Minibinder substitutions against a Staphylococcus recombinase family protein

This site asks a binder to cover a helix rich in leucine and methionine while also meeting a neighboring loop with polar backbone and side chains. The target is a recombinase family protein from Staphylococcus, possibly a single domain of it, and the binder is a helical miniprotein of 83 residues. All structures and binding changes here are computed from modelled interfaces rather than measured.

Target sequence: MAKIGYARVSTKEQNLSSQIEYLKSQGVQESLIFTDKGVSGTISPYERNGFKKLLQKARGGDVLVVYKLDRISRKYDDVQKVIRGLQDEGLSFEIGGLPNINTGNELMDKAMTDMLLSLLGY

Starting binder: HPSLKQVFKDLLDMFFDALDEYAKQNGKDLDDLMKDPKAKKYEAQLKKIIDNITDDNDPIKEFNKFYKVQKKFFRRIQKLAAQ

In silico complex, binder last:
Amino acid sequence: MAKIGYARVSTKEQNLSSQIEYLKSQGVQESLIFTDKGVSGTISPYERNGFKKLLQKARGGDVLVVYKLDRISRKYDDVQKVIRGLQDEGLSFEIGGLPNINTGNELMDKAMTDMLLSLLGY
Amino acid sequence: HPSLKQVFKDLLDMFFDALDEYAKQNGKDLDDLMKDPKAKKYEAQLKKIIDNITDDNDPIKEFNKFYKVQKKFFRRIQKLAAQ
């Protein structure tokens, strides 16, 4: 089990270093931090070079750590696809500002994650 | 948009659906497990959180309260289902 980190900034954002420091503070090794610079949050995560490398590295039992949900995407459909796809591969998530859903049971974790994601669309 | 209270009522329904599926996977009937006084107490706590919700409340803060009780409730159901 490893913590893997993802950080992303658009061309106008200048906080990549802060996101990397946040990820390290959460226990992510620097060699397991993947980044996308100058990439809009509206671009599909699956089309981003840094996120693709993350997907190639991620394994079941790993924990994806991000600073905030919008580092994954500004589109809730994309957030849902990524979260559900990685949960199906056995990953869990730690997202800044949100509760960390971990009951130790896959069925309940998926259900509670779906509940949280529905609130984000409110 | 539905009210925030109605959204949380729907979340409670989703949670009970998940508890029901968990119980079935373990060869149990959730209605029988819900006879337990602690399980009834957790259900009442979730309903109390919902009753206190207004549209002025922060959805994430209310979910944090809700989730803490959900975790205890699920842990109790797991223990009952393992008997």
């Amino acid at each position: 089990m490893a913590k893997i980190g993802y950080a992303r900034v658009s061309t106008k954002e200048q906080n990549l270093s802060s996101q990397i420091e946040y990820l390290k503070s959460q226990g992510v090794q620097e060699s397991l931090i993947f980044t996308d610079k100058g990439v809009s949050g509206t671009i599909s995560p699956y089309e981003r070079n840094g996120f693709k490398k993350l997907l190639q590295k991620a394994r079941g039992g790993d924990v994806l750590v991000v600073y905030k949900l919008d580092r994954i995407s500004r589109k809730y459909d994309d957030v849902q696809k990524v979260i559900r796809g990685l949960q199906d591969e056995g990953l869990s998530f730690e997202i800044g500002g949100l509760p960390n859903i971990n009951t130790g049971n896959e069925l309940m974790d998926k259900a509670m994650t779906d509940m949280l994601l529905s609130l984000l669309g409110y | 948009h539905p009210s925030l209270k109605q959204v949380f009522k729907d979340l409670l329904d989703m949670f009970f659906d998940a508890l029901d599926e968990y119980a079935k996977q373990n060869g149990k009937d959730l209605d029988d497990l819900m006879k337990d006084p602690k399980a009834k107490k957790y259900e009442a706590q979730l309903k109390k959180i919902i009753d206190n919700i207004t549209d002025d409340n922060d959805p994430i803060k209310e979910f944090n309260k809700f989730y803490k009780v959900q975790k205890k409730f699920f842990r109790r159901i797991q223990k009952l289902a393992a008997q």

The starting binder meets the target through its first and fourth helices and its N-terminal loop. Each variant is made from the current lead, initially this starting design, and compared with it. All substitutions are in the binder.

The first variant changes phenylalanine 15 to tyrosine, glutamine 70 to tyrosine and glutamine 78 to leucine. Predicted binding falls far below the current lead, and no reliable complex emerges. In the lead, Phe15 lies against target Met108, Met112 and Met115, Gln70 meets Met112, and Gln78 only grazes Asn105. An added hydroxyl or a new ring may fit poorly among these methionines, but the effects cannot be separated.

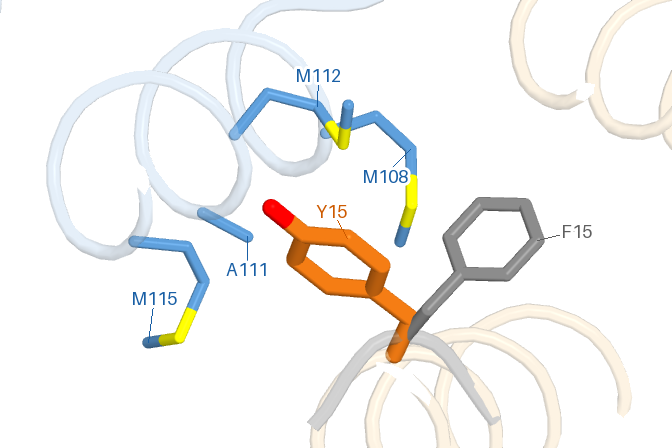
Phenylalanine 15 to tyrosine beside target Met108, Met112 and Met115, with the old side chain gray, the new one orange and target residues blue. Dashes in these pictures mark polar contacts in a single prediction; the text goes by what most predictions agree on, which may be fewer bonds.

Changing phenylalanine 16 to methionine, threonine 54 to serine and asparagine 64 to phenylalanine is predicted to have essentially no effect on binding. Positions 16 and 54 make no lasting target contact. Asn64, on the fourth helix, hardly reaches target Pro99, whereas Phe64 covers Gly97, Leu98 and Pro99, and binder Tyr67 also picks up Pro99. The extra coverage brings no evident benefit.

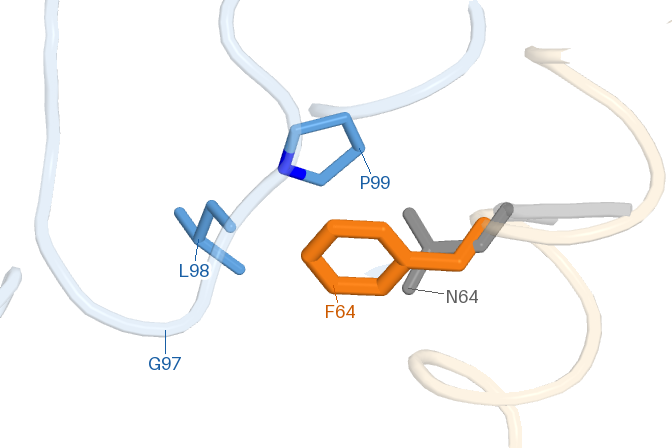
Asparagine 64 to phenylalanine beside target Gly97, Leu98 and Pro99.

In terms of predicted binding, the combination of valine 7 to methionine, glutamate 21 to methionine and isoleucine 60 to glutamine is a large step backward. The variant cannot be placed with confidence. The original residues rest on target Tyr122, Leu107 and Leu98, respectively. Putting a polar amide against Leu98 is one plausible cost, and lengthening residue 7 is another.

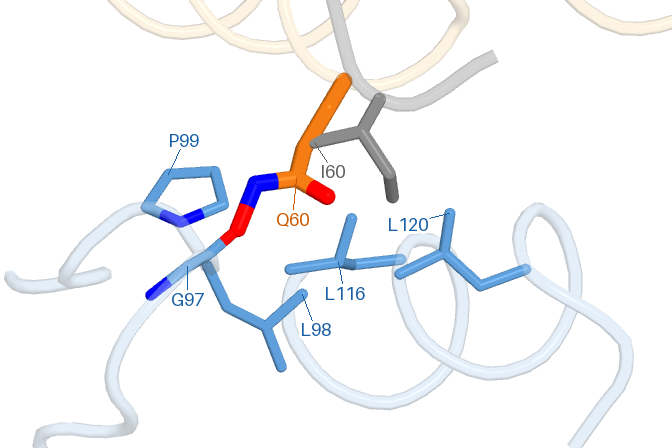
Isoleucine 60 to glutamine near target Leu98, Pro99, Leu116 and Leu120.

With alanine 18 to glutamate, phenylalanine 63 to leucine and phenylalanine 74 to methionine, computed affinity declines sharply, leaving no dependable pose. Phe63 spans target Pro99, Met115, Leu116 and Leu119, while Phe74 covers Thr103, Asn105 and Met108. Both broad rings are removed, and a charge arrives where Ala18 touches Met108. Any of these changes could disrupt the nonpolar packing.

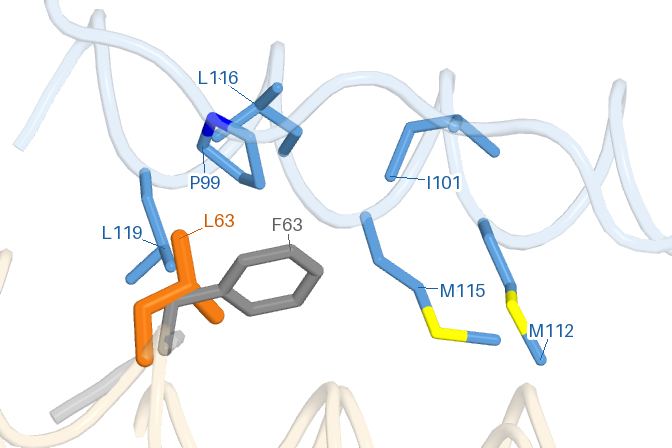
Phenylalanine 63 to leucine, laid onto the earlier design's pose, near target Pro99, Met115, Leu116 and Leu119.

Binding is next modelled for serine 3 to isoleucine, valine 7 to methionine and phenylalanine 74 to tyrosine, and the result is a heavy loss. The binding mode becomes uncertain. Ser3 only brushes target Tyr122, which Val7 contacts directly. Tyrosine keeps the ring at position 74, so either its hydroxyl is unwelcome or the changes near target Tyr122 are responsible.

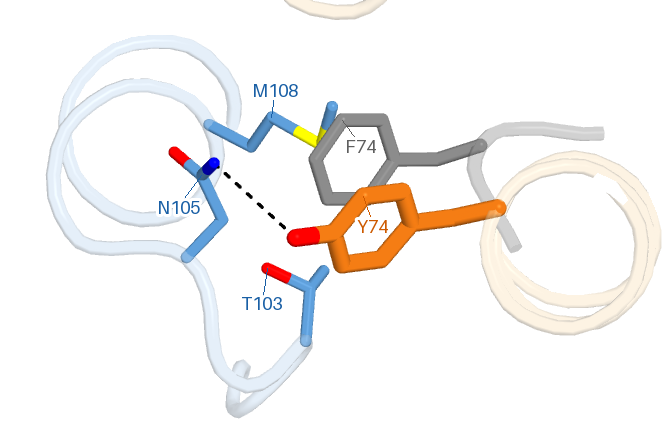
Phenylalanine 74 to tyrosine beside target Thr103, Asn105 and Met108.

Together, phenylalanine 8 to tryptophan, leucine 11 to glycine and phenylalanine 74 to leucine are predicted to be strongly unfavorable. No trustworthy interface forms. In the first helix, Phe8 normally meets target Leu119 and Leu11 meets Met115. Glycine removes a packing side chain and tends to destabilize helices, which could matter as much as enlarging residue 8 or losing the ring at 74.

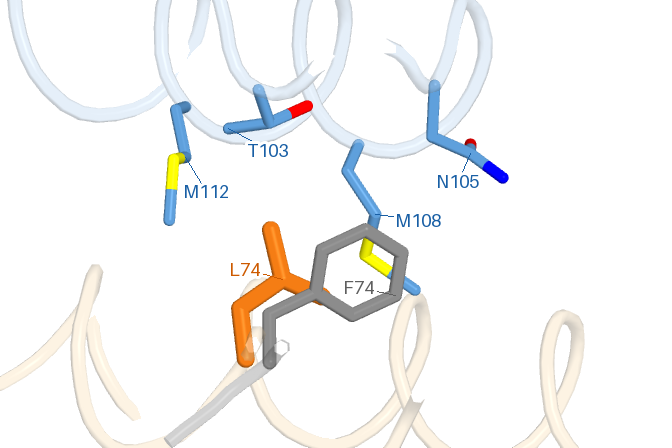
Phenylalanine 74 to leucine near target Thr103, Asn105, Met108 and Met112.

For predicted binding, glutamate 21 to isoleucine is neither a gain nor a loss. Both side chains lie against target Leu107, suggesting that glutamate's methylene groups already supply enough nonpolar surface. Elsewhere, a hydrogen bond to target Tyr122 is lost from binder Pro2 and gained from Asp55, and Tyr67 adds contact with target Pro99.

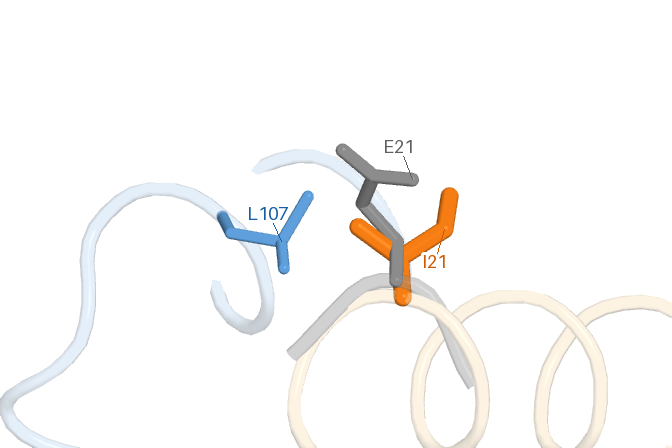
Glutamate 21 to isoleucine beside target Leu107.

A variant carrying phenylalanine 63 to alanine, tyrosine 67 to leucine and phenylalanine 74 to leucine has a computed affinity far below the current lead's. It finds no convincing pose. Tyr67 ordinarily hydrogen bonds to the backbone of target Asn100 and Asn102 while resting on Ile101 and Met112. Removing that ring and its aromatic neighbors probably strips the fourth helix of much of its binding surface.

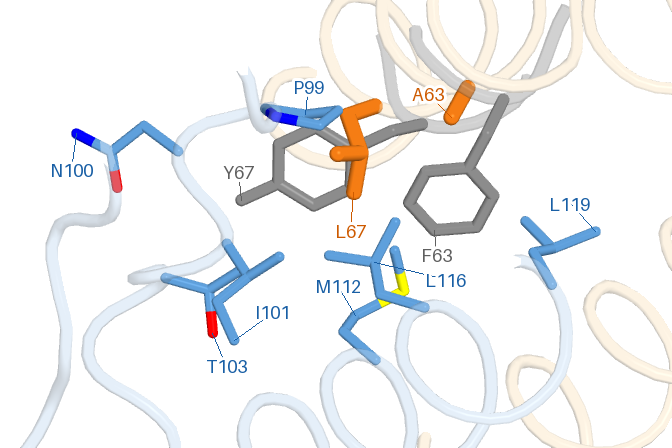
Tyrosine 67 to leucine and phenylalanine 63 to alanine near target Pro99, Asn100, Ile101, Met112, Leu116 and Leu119.

Modelling alanine 18 to tryptophan, tyrosine 67 to leucine and glutamine 70 to valine gives a clear loss in binding. Leu67 retains contact with target Ile101 and Met112 but cannot make tyrosine's hydrogen bonds, and Val70 stays on Met112. Trp18 meets target Leu107 and Ala111 instead of Met108. Binder Lys71 gains a bond to the target's Asn100 backbone, but Pro2 and Leu4 lose theirs to Tyr122, and Met14 leaves Met115. Both the missing hydroxyl and the bulky tryptophan may contribute.

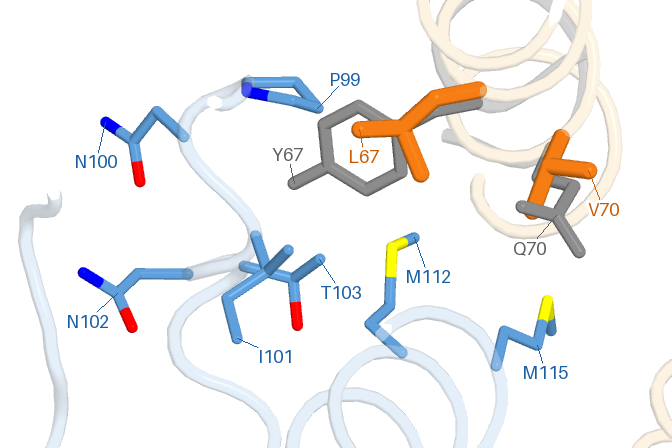
Tyrosine 67 to leucine and glutamine 70 to valine near target Asn100, Ile101, Asn102 and Met112.

The set of leucine 19 to tyrosine, tyrosine 67 to leucine and glutamine 70 to alanine is predicted to be highly unfavorable. Its placement is unresolved. Leu19 scarcely touches target Met108, and alanine offers little reach toward Met112. Leu67 alone did not prevent a pose in the previous variant, so the accompanying substitutions likely add to the damage.

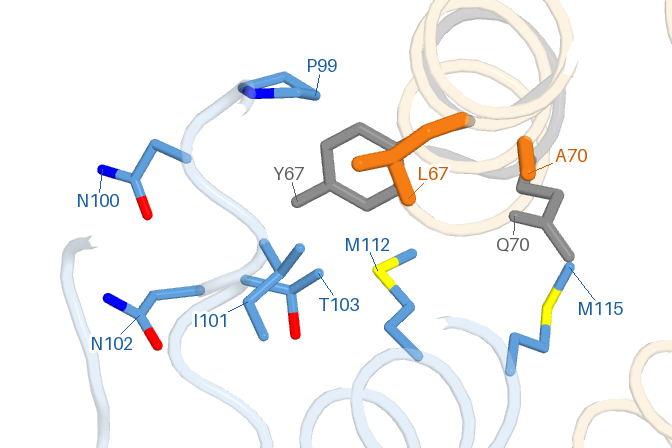
Tyrosine 67 to leucine and glutamine 70 to alanine near target Asn100, Ile101, Asn102 and Met112.

Methionine 14 to glutamine leaves predicted binding level with the current lead. Met14, on the first helix, touches target Asp114 and Met115. Gln14 keeps only Met115, while binder Ile60 gains target Leu120. This position appears to tolerate a polar group on a side chain of similar length.

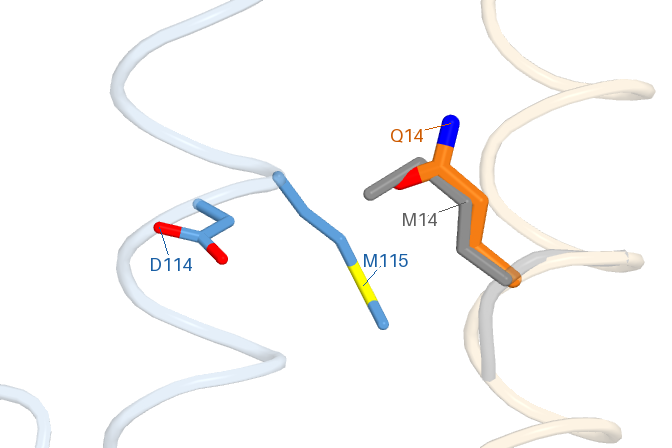
Methionine 14 to glutamine beside target Asp114 and Met115.

With proline 59 to lysine, computed affinity improves, and this variant becomes the current lead. Pro59, at the start of the fourth helix, simply rests on target Leu119. Lys59 preserves that contact and adds hydrogen bonds to the backbone of target Leu119, Leu120 and Tyr122, while binder Tyr67 gains Pro99. The end of a helix exposes carbonyl oxygens that suit lysine's ammonium group, a likely source of the gain.

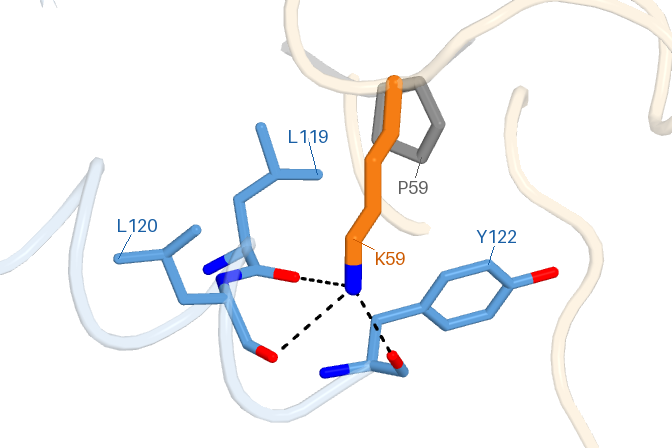
Proline 59 to lysine beside target Leu119, Leu120 and Tyr122.

Binding is modelled for arginine 75 to phenylalanine, and the result is parity with the current lead. Arg75, on the fourth helix, has no persistent partner on the target. Phe75 reaches target Thr103, but binder Gln70 loses Met112, so one contact may simply offset the other.

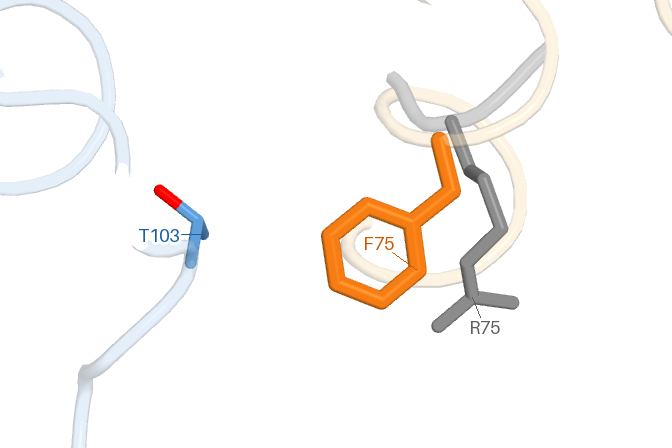
Arginine 75 to phenylalanine beside target Thr103.

The combination of asparagine 57 to serine, asparagine 64 to lysine and alanine 81 to isoleucine is predicted to be favorable, and all three carry forward into the current lead. Only Lys64 contacts the target steadily, settling against Pro99 as binder Tyr67 leaves it. Lysine's long aliphatic stem may suit the proline ring. However, Phe64 also covered it without evident benefit, and the other substitutions could act indirectly, so the contacts do not settle the cause.

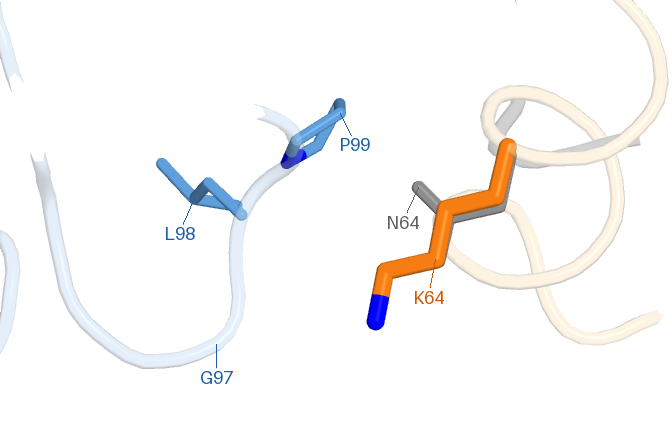
Asparagine 64 to lysine beside target Gly97, Leu98 and Pro99.

In predicted binding, leucine 4 to isoleucine with glutamine 70 to isoleucine and phenylalanine 74 to methionine is a major step backward. No credible complex remains. Leu4 both lies against target Tyr122 and hydrogen bonds to it through the backbone. Branching near the backbone at positions 4 and 70 may disturb the fit, and the ring over target Met108 is again missing.

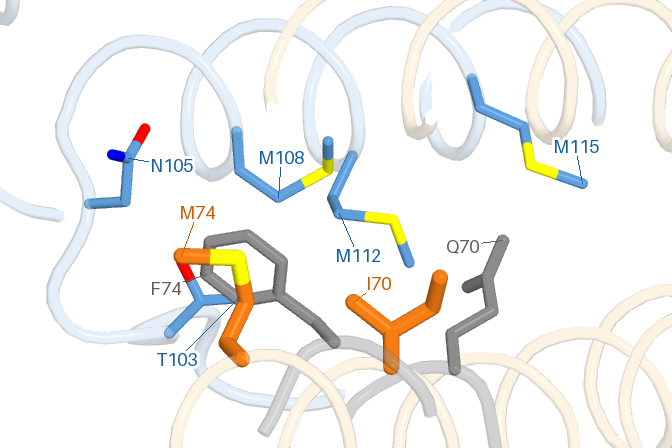
Phenylalanine 74 to methionine and glutamine 70 to isoleucine near target Thr103, Asn105, Met108, Met112 and Met115.

For glutamine 70 to methionine, computed affinity is on par with the current lead. Met70 keeps target Met112 and extends to Met115. Binder Tyr67 regains target Pro99, and Lys71 hydrogen bonds to the Asn102 backbone. A flexible nonpolar chain suits this surface chemically, yet the added contacts give no clear advantage.

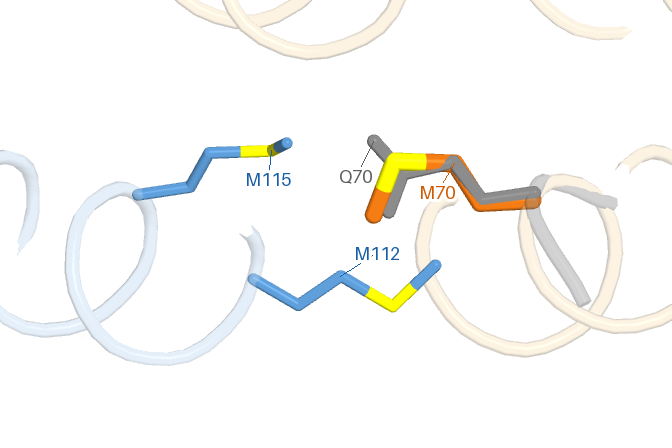
Glutamine 70 to methionine beside target Met112 and Met115.

Modelling serine 3 to threonine, phenylalanine 15 to methionine and tyrosine 22 to leucine gives a severe loss in binding, with no well-supported pose. The first helix gives up both the Phe15 ring among the target's methionines and the Tyr22 ring against target Asn105. Those losses seem likelier causes than the modest change at peripheral Ser3, though none is tested separately.

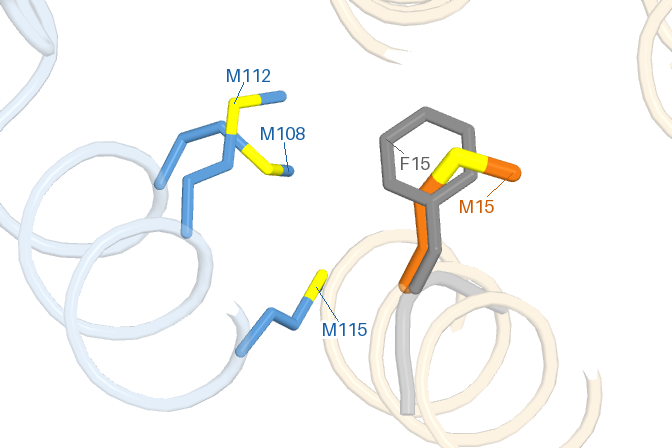
Phenylalanine 15 to methionine, laid onto the earlier design's pose, beside target Met108, Met112 and Met115.

Combining methionine 14 to glutamine, aspartate 31 to asparagine and glutamine 70 to methionine is predicted to favor binding, and this variant becomes the current lead. Gln14 keeps target Met115 and releases Asp114, Met70 spans Met112 and Met115, and binder Lys71 bonds to the target's Asn102 backbone. Residue 31, on the second helix, stays off the interface. Gln14 and Met70 were each neutral alone, so the gain may reflect their pairing around target Met115, the charge removed at position 31, or both.

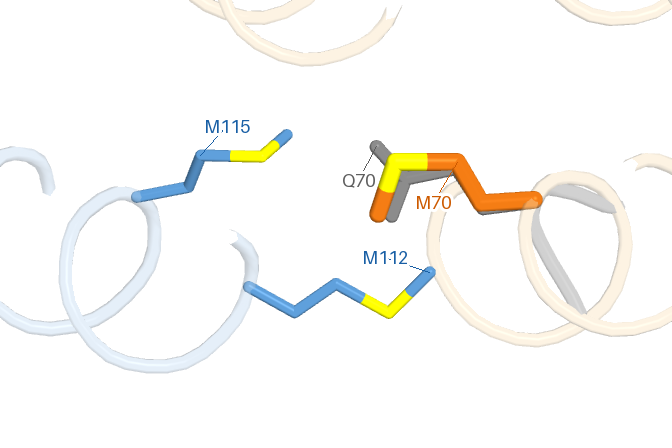
Glutamine 70 to methionine next to target Met112 and Met115.

Aspartate 20 to glutamate, lysine 48 to asparagine and arginine 75 to phenylalanine together bring neither gain nor loss in predicted binding. Positions 20 and 48 remain clear of the target. Phe75 again reaches target Thr103, this time with no contact lost elsewhere, suggesting that this peripheral packing is worth little.

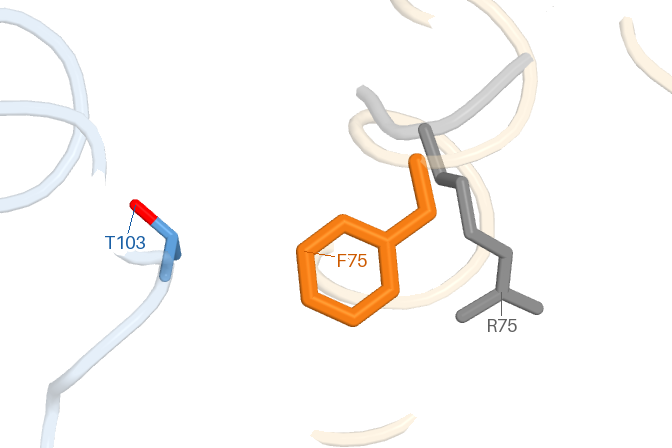
Arginine 75 to phenylalanine next to target Thr103.

The best design overall carries Gln14, Asn31, Ser57, Lys59, Lys64, Met70 and Ile81. It has a confidently modelled interface and is predicted to bind far better than the starting binder.

Final binder: HPSLKQVFKDLLDQFFDALDEYAKQNGKDLNDLMKDPKAKKYEAQLKKIIDNITDDSDKIKEFKKFYKVMKKFFRRIQKLIAQ

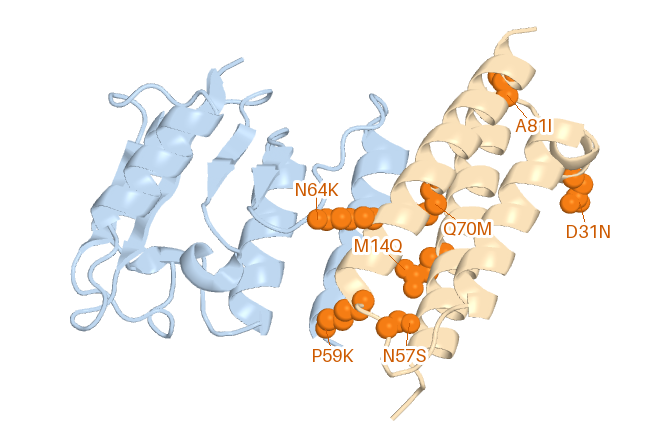
The final complex, with the target pale blue, the binder pale orange and side chains that differ from the start shown as orange spheres.

The predictions favor an aromatic, largely nonpolar face against this target. Binder Phe15, Phe63 and Phe74 cover the target's methionines and leucines, supported by Leu4, Val7, Phe8, Leu11, a small Ala18 and Ile60. Binder Tyr67 supplies both a ring for packing and hydrogen bonds to the target's loop backbone. Every variant replacing one of the rings at 15, 63, 67 or 74 is predicted to bind worse, although each also carries other substitutions.

The best-isolated predicted gain is lysine at binder position 59, which reaches the backbone at the target's C-terminal end. Lys64 against target Pro99, and Gln14 with Met70 around Met115, are favored only within their combinations. Extra hydrophobic contact at binder positions 21 and 75 offers no evident return. The predictions argue for avoiding smaller replacements for the central rings, and for caution with glycine, new polar groups or added bulk within the packed face.